Fitting a nanobody to acyl carrier protein

How does a binder cover an oily patch when acidic side chains lie close by? Burying nonpolar surface is favorable, but taking water away from a carboxylate is costly unless a polar partner replaces it. This site on a bacterial acyl carrier protein poses that problem. Nothing here has been assayed: all structures and binding outcomes are computed.

The target sequence is: MQDFPIEELYRIMSEVFMQYDFAFRPDMGAKDVPGWDSLNHSVLMMDIGNATGVDLSPEETAKLPSIGALHALILERMAQLG

The starting nanobody is: EVQLVESGGGLVQPGGSLRLSCAASGRTDSIYFNGWFRQAPGKGRELVASIRADGGRTYYPDSVEGRFTISRDNAKRMVYLQMNSLRAEDTAVYYCAAAVRRGSGSPSSYWGQGTQVTVSS

In silico complex, binder last:
């Protein structure tokens, strides 16, 4: 039913962080992306929720090591909405 | 430039209520997201409520959901946190935060100075 490729996560991230020419990669963490502070991390979680219906805790997801890990969690939670 | 000033903190008994206020001044028309964070002694700063300015969507972690309510009054440039059924574990300094986007450049984050909330019997 719902498909959420990592490129859709990149699009959301580009809007949240205003990084429109940034080459996101799955191995990147928050320190690798300009503008990814604790407040904007909360914005990102809210915007992911808007796009996918998945409720993500900013505190829990702040511990994830990479964008790839975040994407995997999103897919796991979307499958649970099923 | 945005300036945020919190008020409404204080001492309250368990089960009690407090309402925190956050007054925003300066160029507030570009605020697109508000949050309330808290920091207890020896702990990191954690989000307890957030609200998106354009659609009014809110978020609360499980630890406060059903007890805390964030709201905005755009005409007064105020953000509020209603805290009900307070517990000892809610004792912390509470910070108001705003995420600001301008037409070019990276988004900016602004923080208030904090207001102390103490829940004690």
């Amino acid at each position: 039913m719902q498909d959420f490729p990592i490129e859709e996560l990149y699009r959301i991230m580009s809007e949240v962080f205003m990084q429109y020419d940034f080459a996101f990669r799955p191995d990147m963490g928050a320190k690798d992306v300009p503008g990814w502070d604790s407040l904007n991390h909360s914005v990102l979680m809210m915007d992911i929720g808007n796009a996918t219906g998945v409720d993500l805790s900013p505190e829990e997801t702040a511990k994830l090591p990479s964008i790839g890990a975040l994407h995997a969690l999103i897919l796991e939670r979307m499958a649970q909405l099923g | 430039e945005v300036q945020l000033v919190e008020s409404g903190g204080g001492l309250v008994q368990p089960g009690g209520s407090l309402r925190l206020s956050c007054a925003a001044s300066g160029r507030t028309d570009s605020i697109y997201f508000n949050g309330w964070f808290r920091q207890a002694p020896g702990k990191g700063r954690e989000l307890v409520a957030s609200i998106r300015a354009d659609g009014g969507r809110t978020y609360y972690p499980d630890s406060v959901e059903g007890r805390f309510t964030i709201s905005r009054d755009n005409a007064k440039r105020m953000v509020y946190l209603q805290m009900n059924s307070l517990r000892a574990e809610d004792t912390a300094v509470y910070y108001c935060a705003a995420a600001v986007r301008r037409g070019s450049g990276s988004p900016s984050s602004y923080w208030g100075q904090g207001t102390q909330v103490t829940v004690s019997s």

Residues are numbered sequentially along each chain, not by an antibody scheme. Each round mutates the working design, the best binder so far, and is judged against it.

Does combining Y32V, Y59E and G105W improve binding? No, predicted binding is far worse. Beforehand, binder Y32 rests on target V43, Y59 lies against target P58, and G105 grazes target M18. The variant has no reliable placement, so its contacts cannot show which mutation is responsible. The starting design stays.

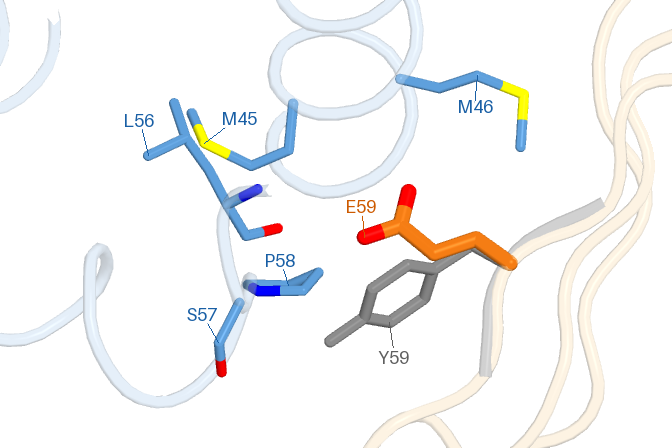
Y59E near target L56, S57 and P58, with the old side chain gray, the new one orange and target residues blue. In every panel, a dashed line is a polar contact in that particular model; some don't hold up in repeat predictions, and the text doesn't count them.

What does G105W alone do to affinity? Predicted affinity decreases, and the mutation is dropped. Its binding geometry is uncertain, but the CDR3 loop near target M18 may need glycine's small size or flexibility. The milder loss suggests that Y32V and Y59E together add harm in the previous round.

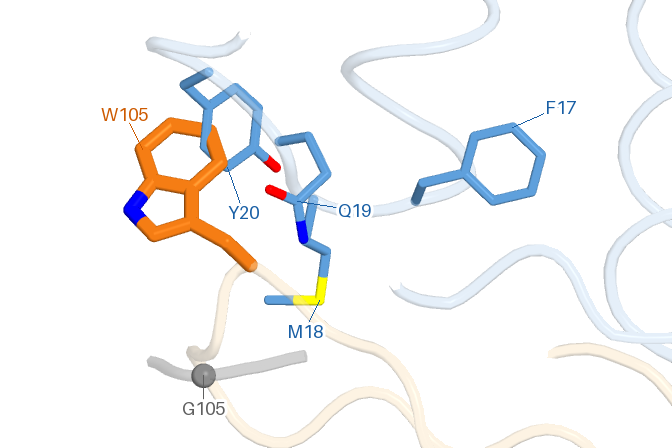
G105W beside target F17, M18 and Y20.

Do R52H, Y59E and G105W enhance binding? No, they greatly reduce it in the prediction and are discarded. Binder R52 touches target M46 and forms a salt bridge with target D47, which a shorter, mostly neutral histidine would probably lose. The new contacts are unresolved, and G105W is already unfavorable alone.

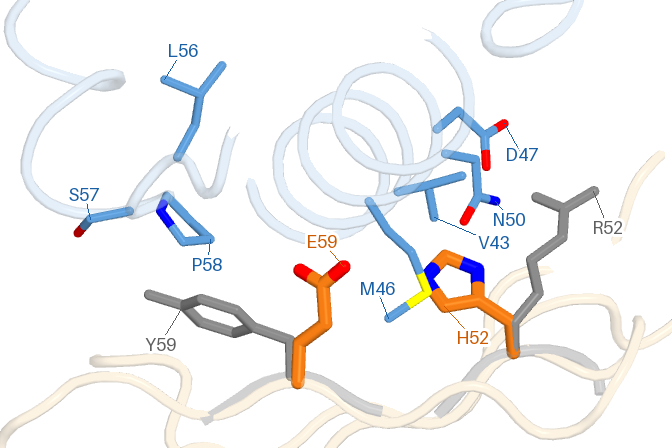
Y59E and R52H near target M46, D47 and P58.

Does S109K help or harm? It helps predicted binding and enters the working design. Binder S109 hydrogen bonds to target D37 and touches target L39. Lysine lies across target L39 and V43 and hydrogen bonds to target N40 and the V16 backbone. Its hydrocarbon stem and polar tip plausibly suit this mixed surface.

The nanobody also shifts. Binder Y32 moves from target V43 to M46, while framework F37 and R45 gain contacts with target S38. Binder E46 leaves the like charge of target E59, and binder R52 loses its salt bridge. The gain may therefore reflect the whole rearrangement.

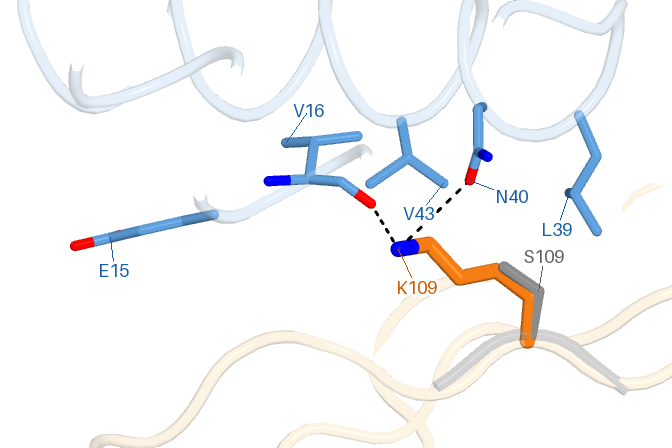
S109K among target V16, L39, N40 and V43.

Do Y32S, R57W and S106A compromise binding? Yes, severely, according to the model, so none is kept. Binder Y32 covers target M46, R57 skims target D55, and S106 hydrogen bonds to target Y20 and the E15 backbone. No dependable complex emerges, though alanine lacks serine's hydroxyl, and serine at 32 offers little nonpolar surface.

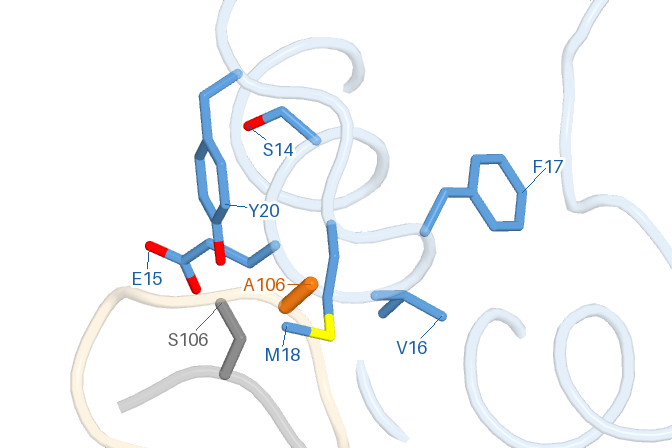
S106A near target E15 and Y20.

Which way does G105W move binding now that K109 is present? Sharply downward, in the prediction, and glycine stays. Binder G105 has no consistent target contact here, and the tryptophan variant cannot be placed with confidence. Lost contacts do not explain the result; crowding or altered loop shape might.

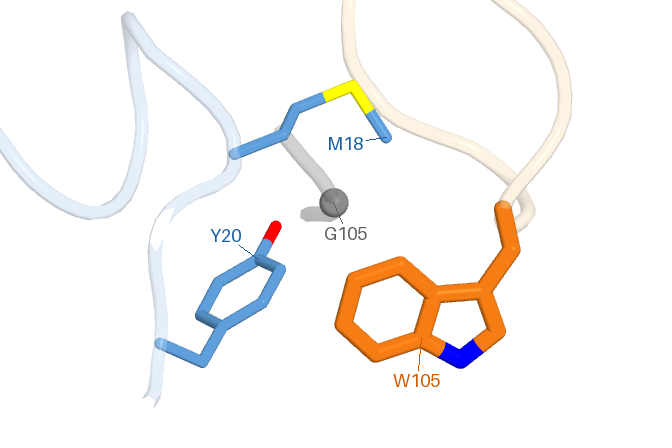
G105W beside target M18 and Y20.

Do R101N, S106L and K109W improve binding? No, modelled binding is far worse, and the set is rejected. It replaces binder R101, now salt-bridged to target D47, along with the hydrogen-bonding side chains of S106 and K109. The new arrangement is unknown, but losing these polar partners together is a plausible cause.

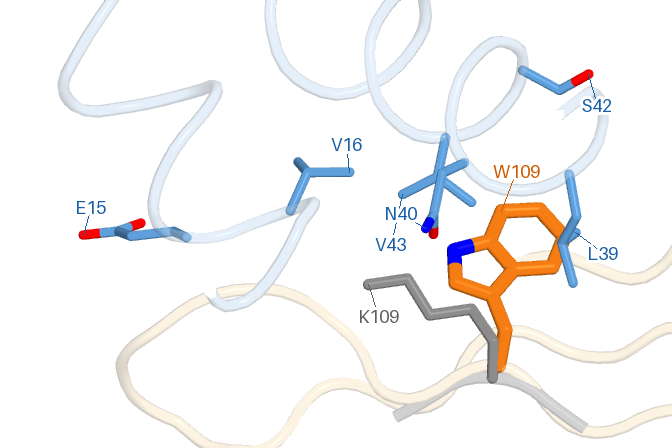
K109W among target V16, L39, N40 and V43.

How do F33L, R52H and Y59M affect affinity? Computed affinity falls steeply, leaving the working design unchanged. Binder F33 spans target L39, S42, V43 and M46, while binder R52 and Y59 hydrogen bond to target N50 and S57, respectively. Leucine may cover the helix less well than phenylalanine, but the variant has no trustworthy geometry and F33L is not isolated.

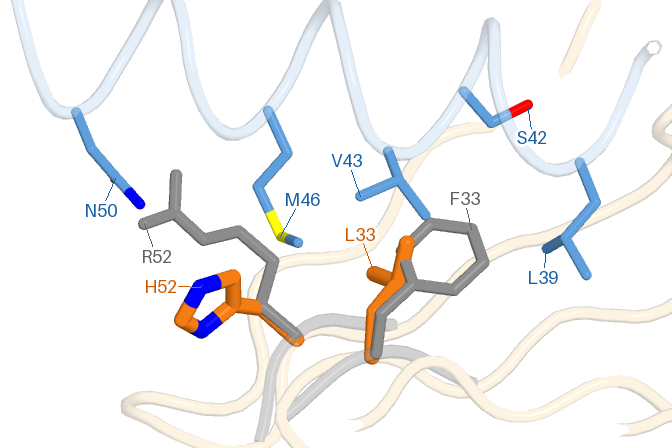
F33L and R52H near target L39, V43, M46 and N50.

Do Y32V, R52H and Y59E enhance binding? Yes, predicted binding improves, and all three are carried forward. Binder V32 and H52 remain against target M46, and binder E59 remains against target P58, although the hydrogen bonds to target N50 and S57 disappear. The contacts do not explain the gain. Each mutation appears earlier in a losing combination, so accompanying mutations or the shifted binding position seem to matter.

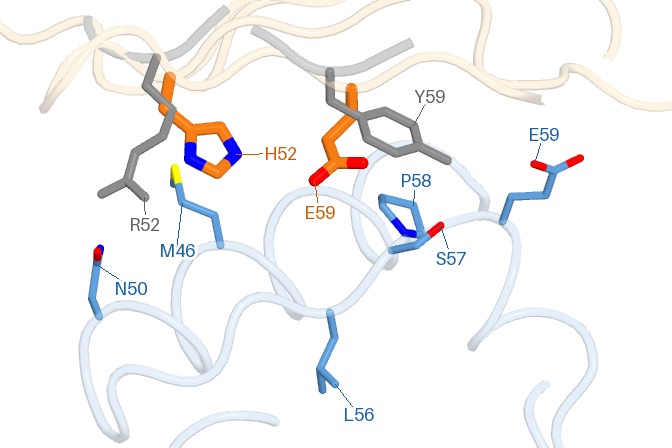
Y59E and R52H near target M46, N50, S57 and P58.

Does S106V help or harm? It harms predicted binding greatly and is set aside. Binder S106 hydrogen bonds to target Y20 and the E15 backbone, whereas valine's side chain cannot. The variant finds no clear fit, suggesting that in this version of the loop nothing repays that loss.

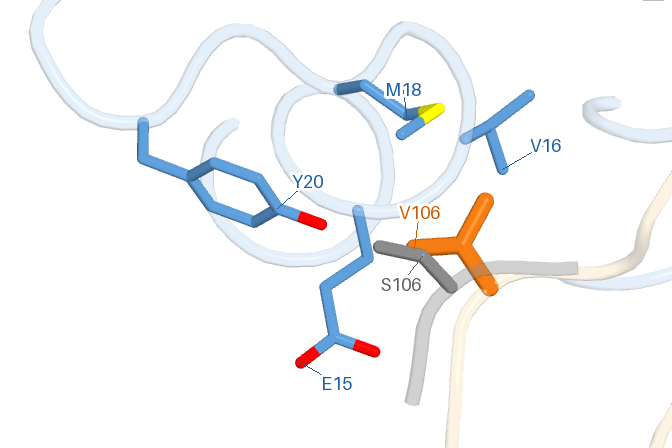
S106V near target E15, M18 and Y20.

Do R102V, G105W and S106V compromise binding? Yes, the expected loss is large, and none is adopted. Binder R102 has no persistent target contact, and the variant's contacts are undetermined. Both other mutations have fared poorly alone, so this round says little about R102V except that it does not rescue them.

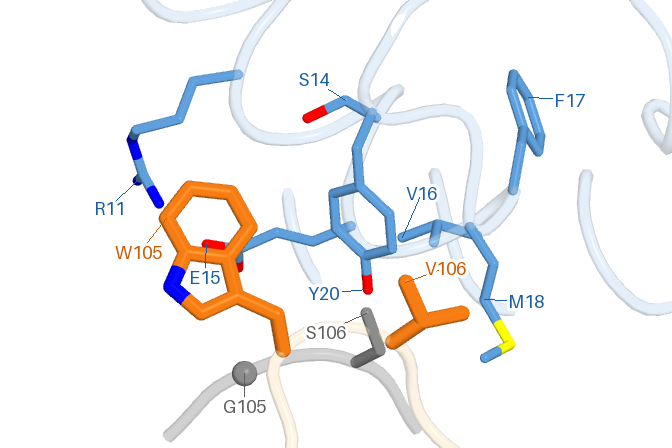
S106V and G105W near target E15, M18 and Y20.

In which direction does G105W alone take the current working design? Far downward in predicted binding, so glycine remains. Binder G105 only brushes target E15, and tryptophan again leaves the complex poorly defined. The penalty persists despite the changes in CDR1 and CDR2.

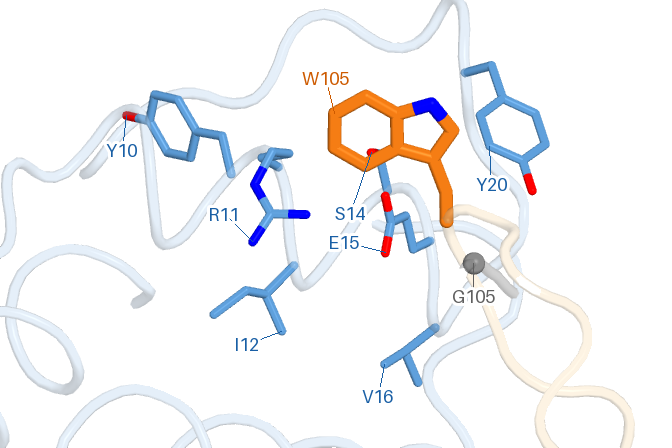
G105W near target R11, E15 and Y20.

Do R57K, S106V and P107A improve binding? Yes, in the prediction, and this becomes the working design. Binder K57 preserves arginine's salt bridge to target D55. Binder V106 exchanges serine's hydrogen bonds for nonpolar contact with target M18, while A107, like proline, makes only glancing contact with target E15 and V43.

Since S106V alone is strongly unfavorable, its companions apparently change its effect. Removing the neighboring proline may let the loop bring valine to the methionine, but no variant separates P107A from R57K.

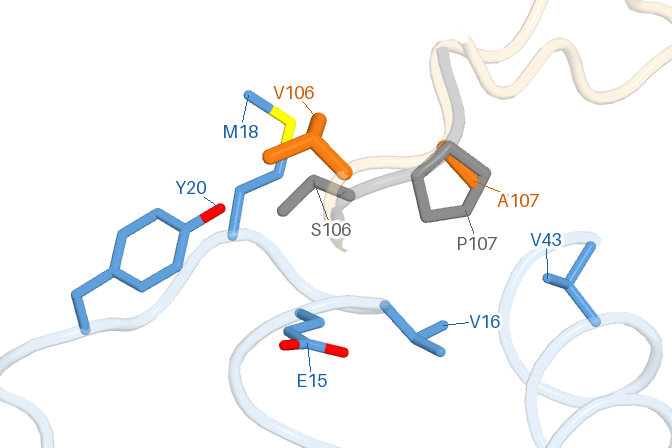
S106V and P107A near target E15, M18, Y20 and V43.

What is the effect of R101Y on affinity? Predicted affinity drops greatly, and arginine is retained. Binder R101 pairs with target D47, a salt bridge that neutral tyrosine cannot make. Although the variant's position is uncertain, this single mutation suggests that the charge pair matters.

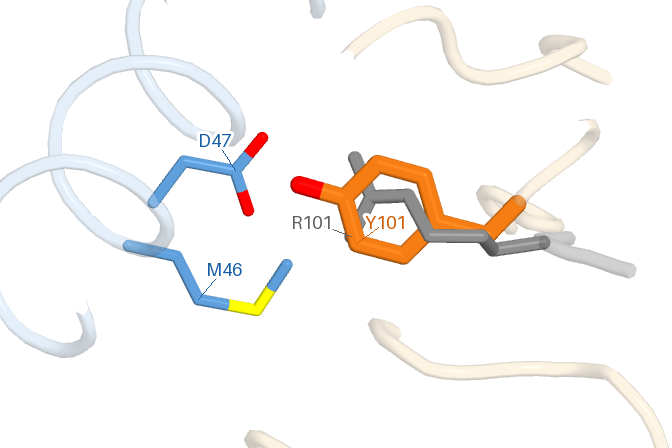
R101Y beside target M46 and D47.

Does G105Y enhance binding? No, it reduces modelled binding and is not kept. Where glycine just grazes target E15, tyrosine hydrogen bonds to target R11 and lies against target R11, I12, E15 and D47. These added contacts do not explain the loss. Loop strain or shielding acidic groups from water may outweigh them, and strain would also fit the tryptophan results.

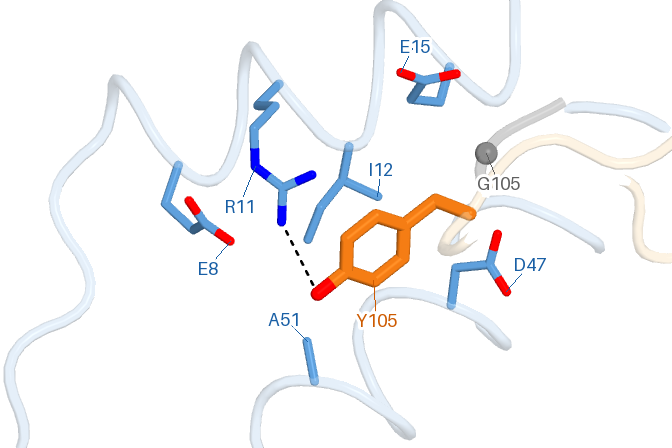
G105Y among target R11, I12, E15 and D47.

Do F33S, A97P and A107V help or harm? They harm predicted binding badly and are dropped. Binder F33 and A97 both meet target L39, while A107 sits lightly by target E15 and V43. With no reliable new structure, possible causes include losing the aromatic ring, constraining the backbone with proline and crowding the loop with valine.

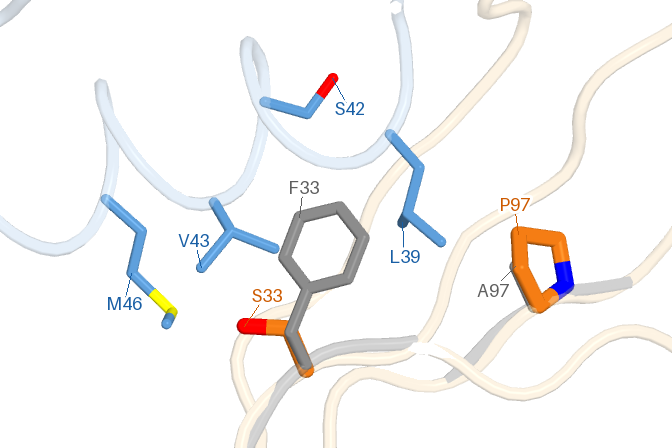
F33S and A97P near target L39, S42, V43 and M46.

Does H52Y compromise binding? Yes, computed binding is far worse, so histidine stays. Tyrosine still touches target M46, but binder F33 loses target V43 and binder E59 loses target P58. Flexible arginine and compact histidine are both accommodated here, so the larger rigid ring may displace its neighbors.

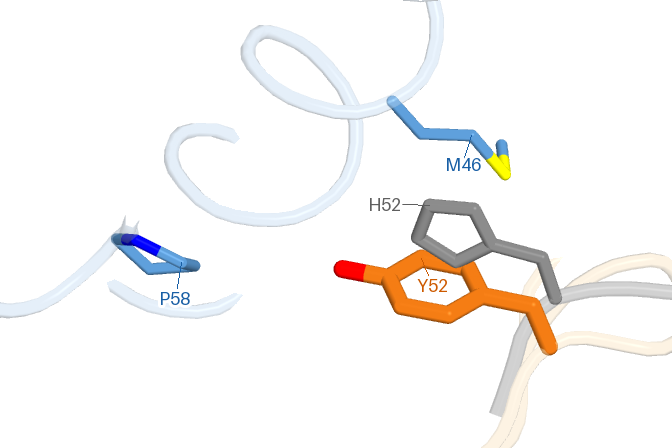
H52Y near target M46 and P58.

The best design overall carries Y32V, R52H, R57K, Y59E, S106V, P107A and S109K. It is predicted to bind far better than the start, with a confidently modelled interface.

Its sequence is: EVQLVESGGGLVQPGGSLRLSCAASGRTDSIVFNGWFRQAPGKGRELVASIHADGGKTEYPDSVEGRFTISRDNAKRMVYLQMNSLRAEDTAVYYCAAAVRRGSGVASKYWGQGTQVTVSS

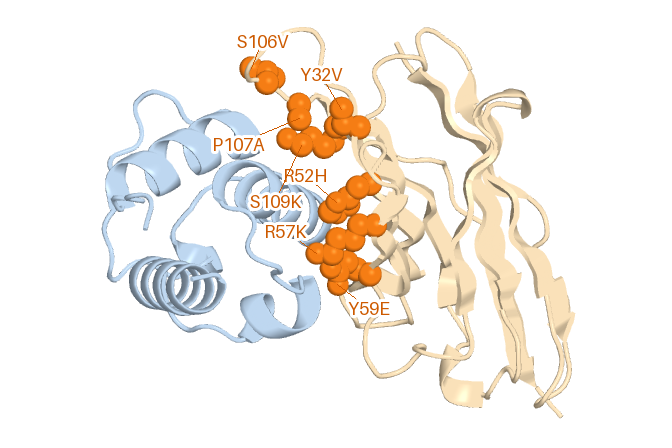
The final complex, with the target pale blue, the binder pale orange and side chains that differ from the start as orange spheres.

What does this target want from a binder? The predictions favor nonpolar cover for target L39, V43 and M46, supplied by aromatic F33 with support from binder V32, H52, A97 and framework F37 and W111. Around that core they favor long, basic side chains: R101 for target D47, lysine or arginine at 57 for target D55, and K109 reaching toward target N40 and the V16 backbone. Binder L47 and E59 cover target P58, although that glutamate lies near the like charge of target D55. Binder V106 suits target M18, but is favored only alongside A107 and K57.

The predictions disfavor aromatic replacements for binder G105, tyrosine at 52 or 101 and, on evidence from combined mutations only, smaller replacements for F33.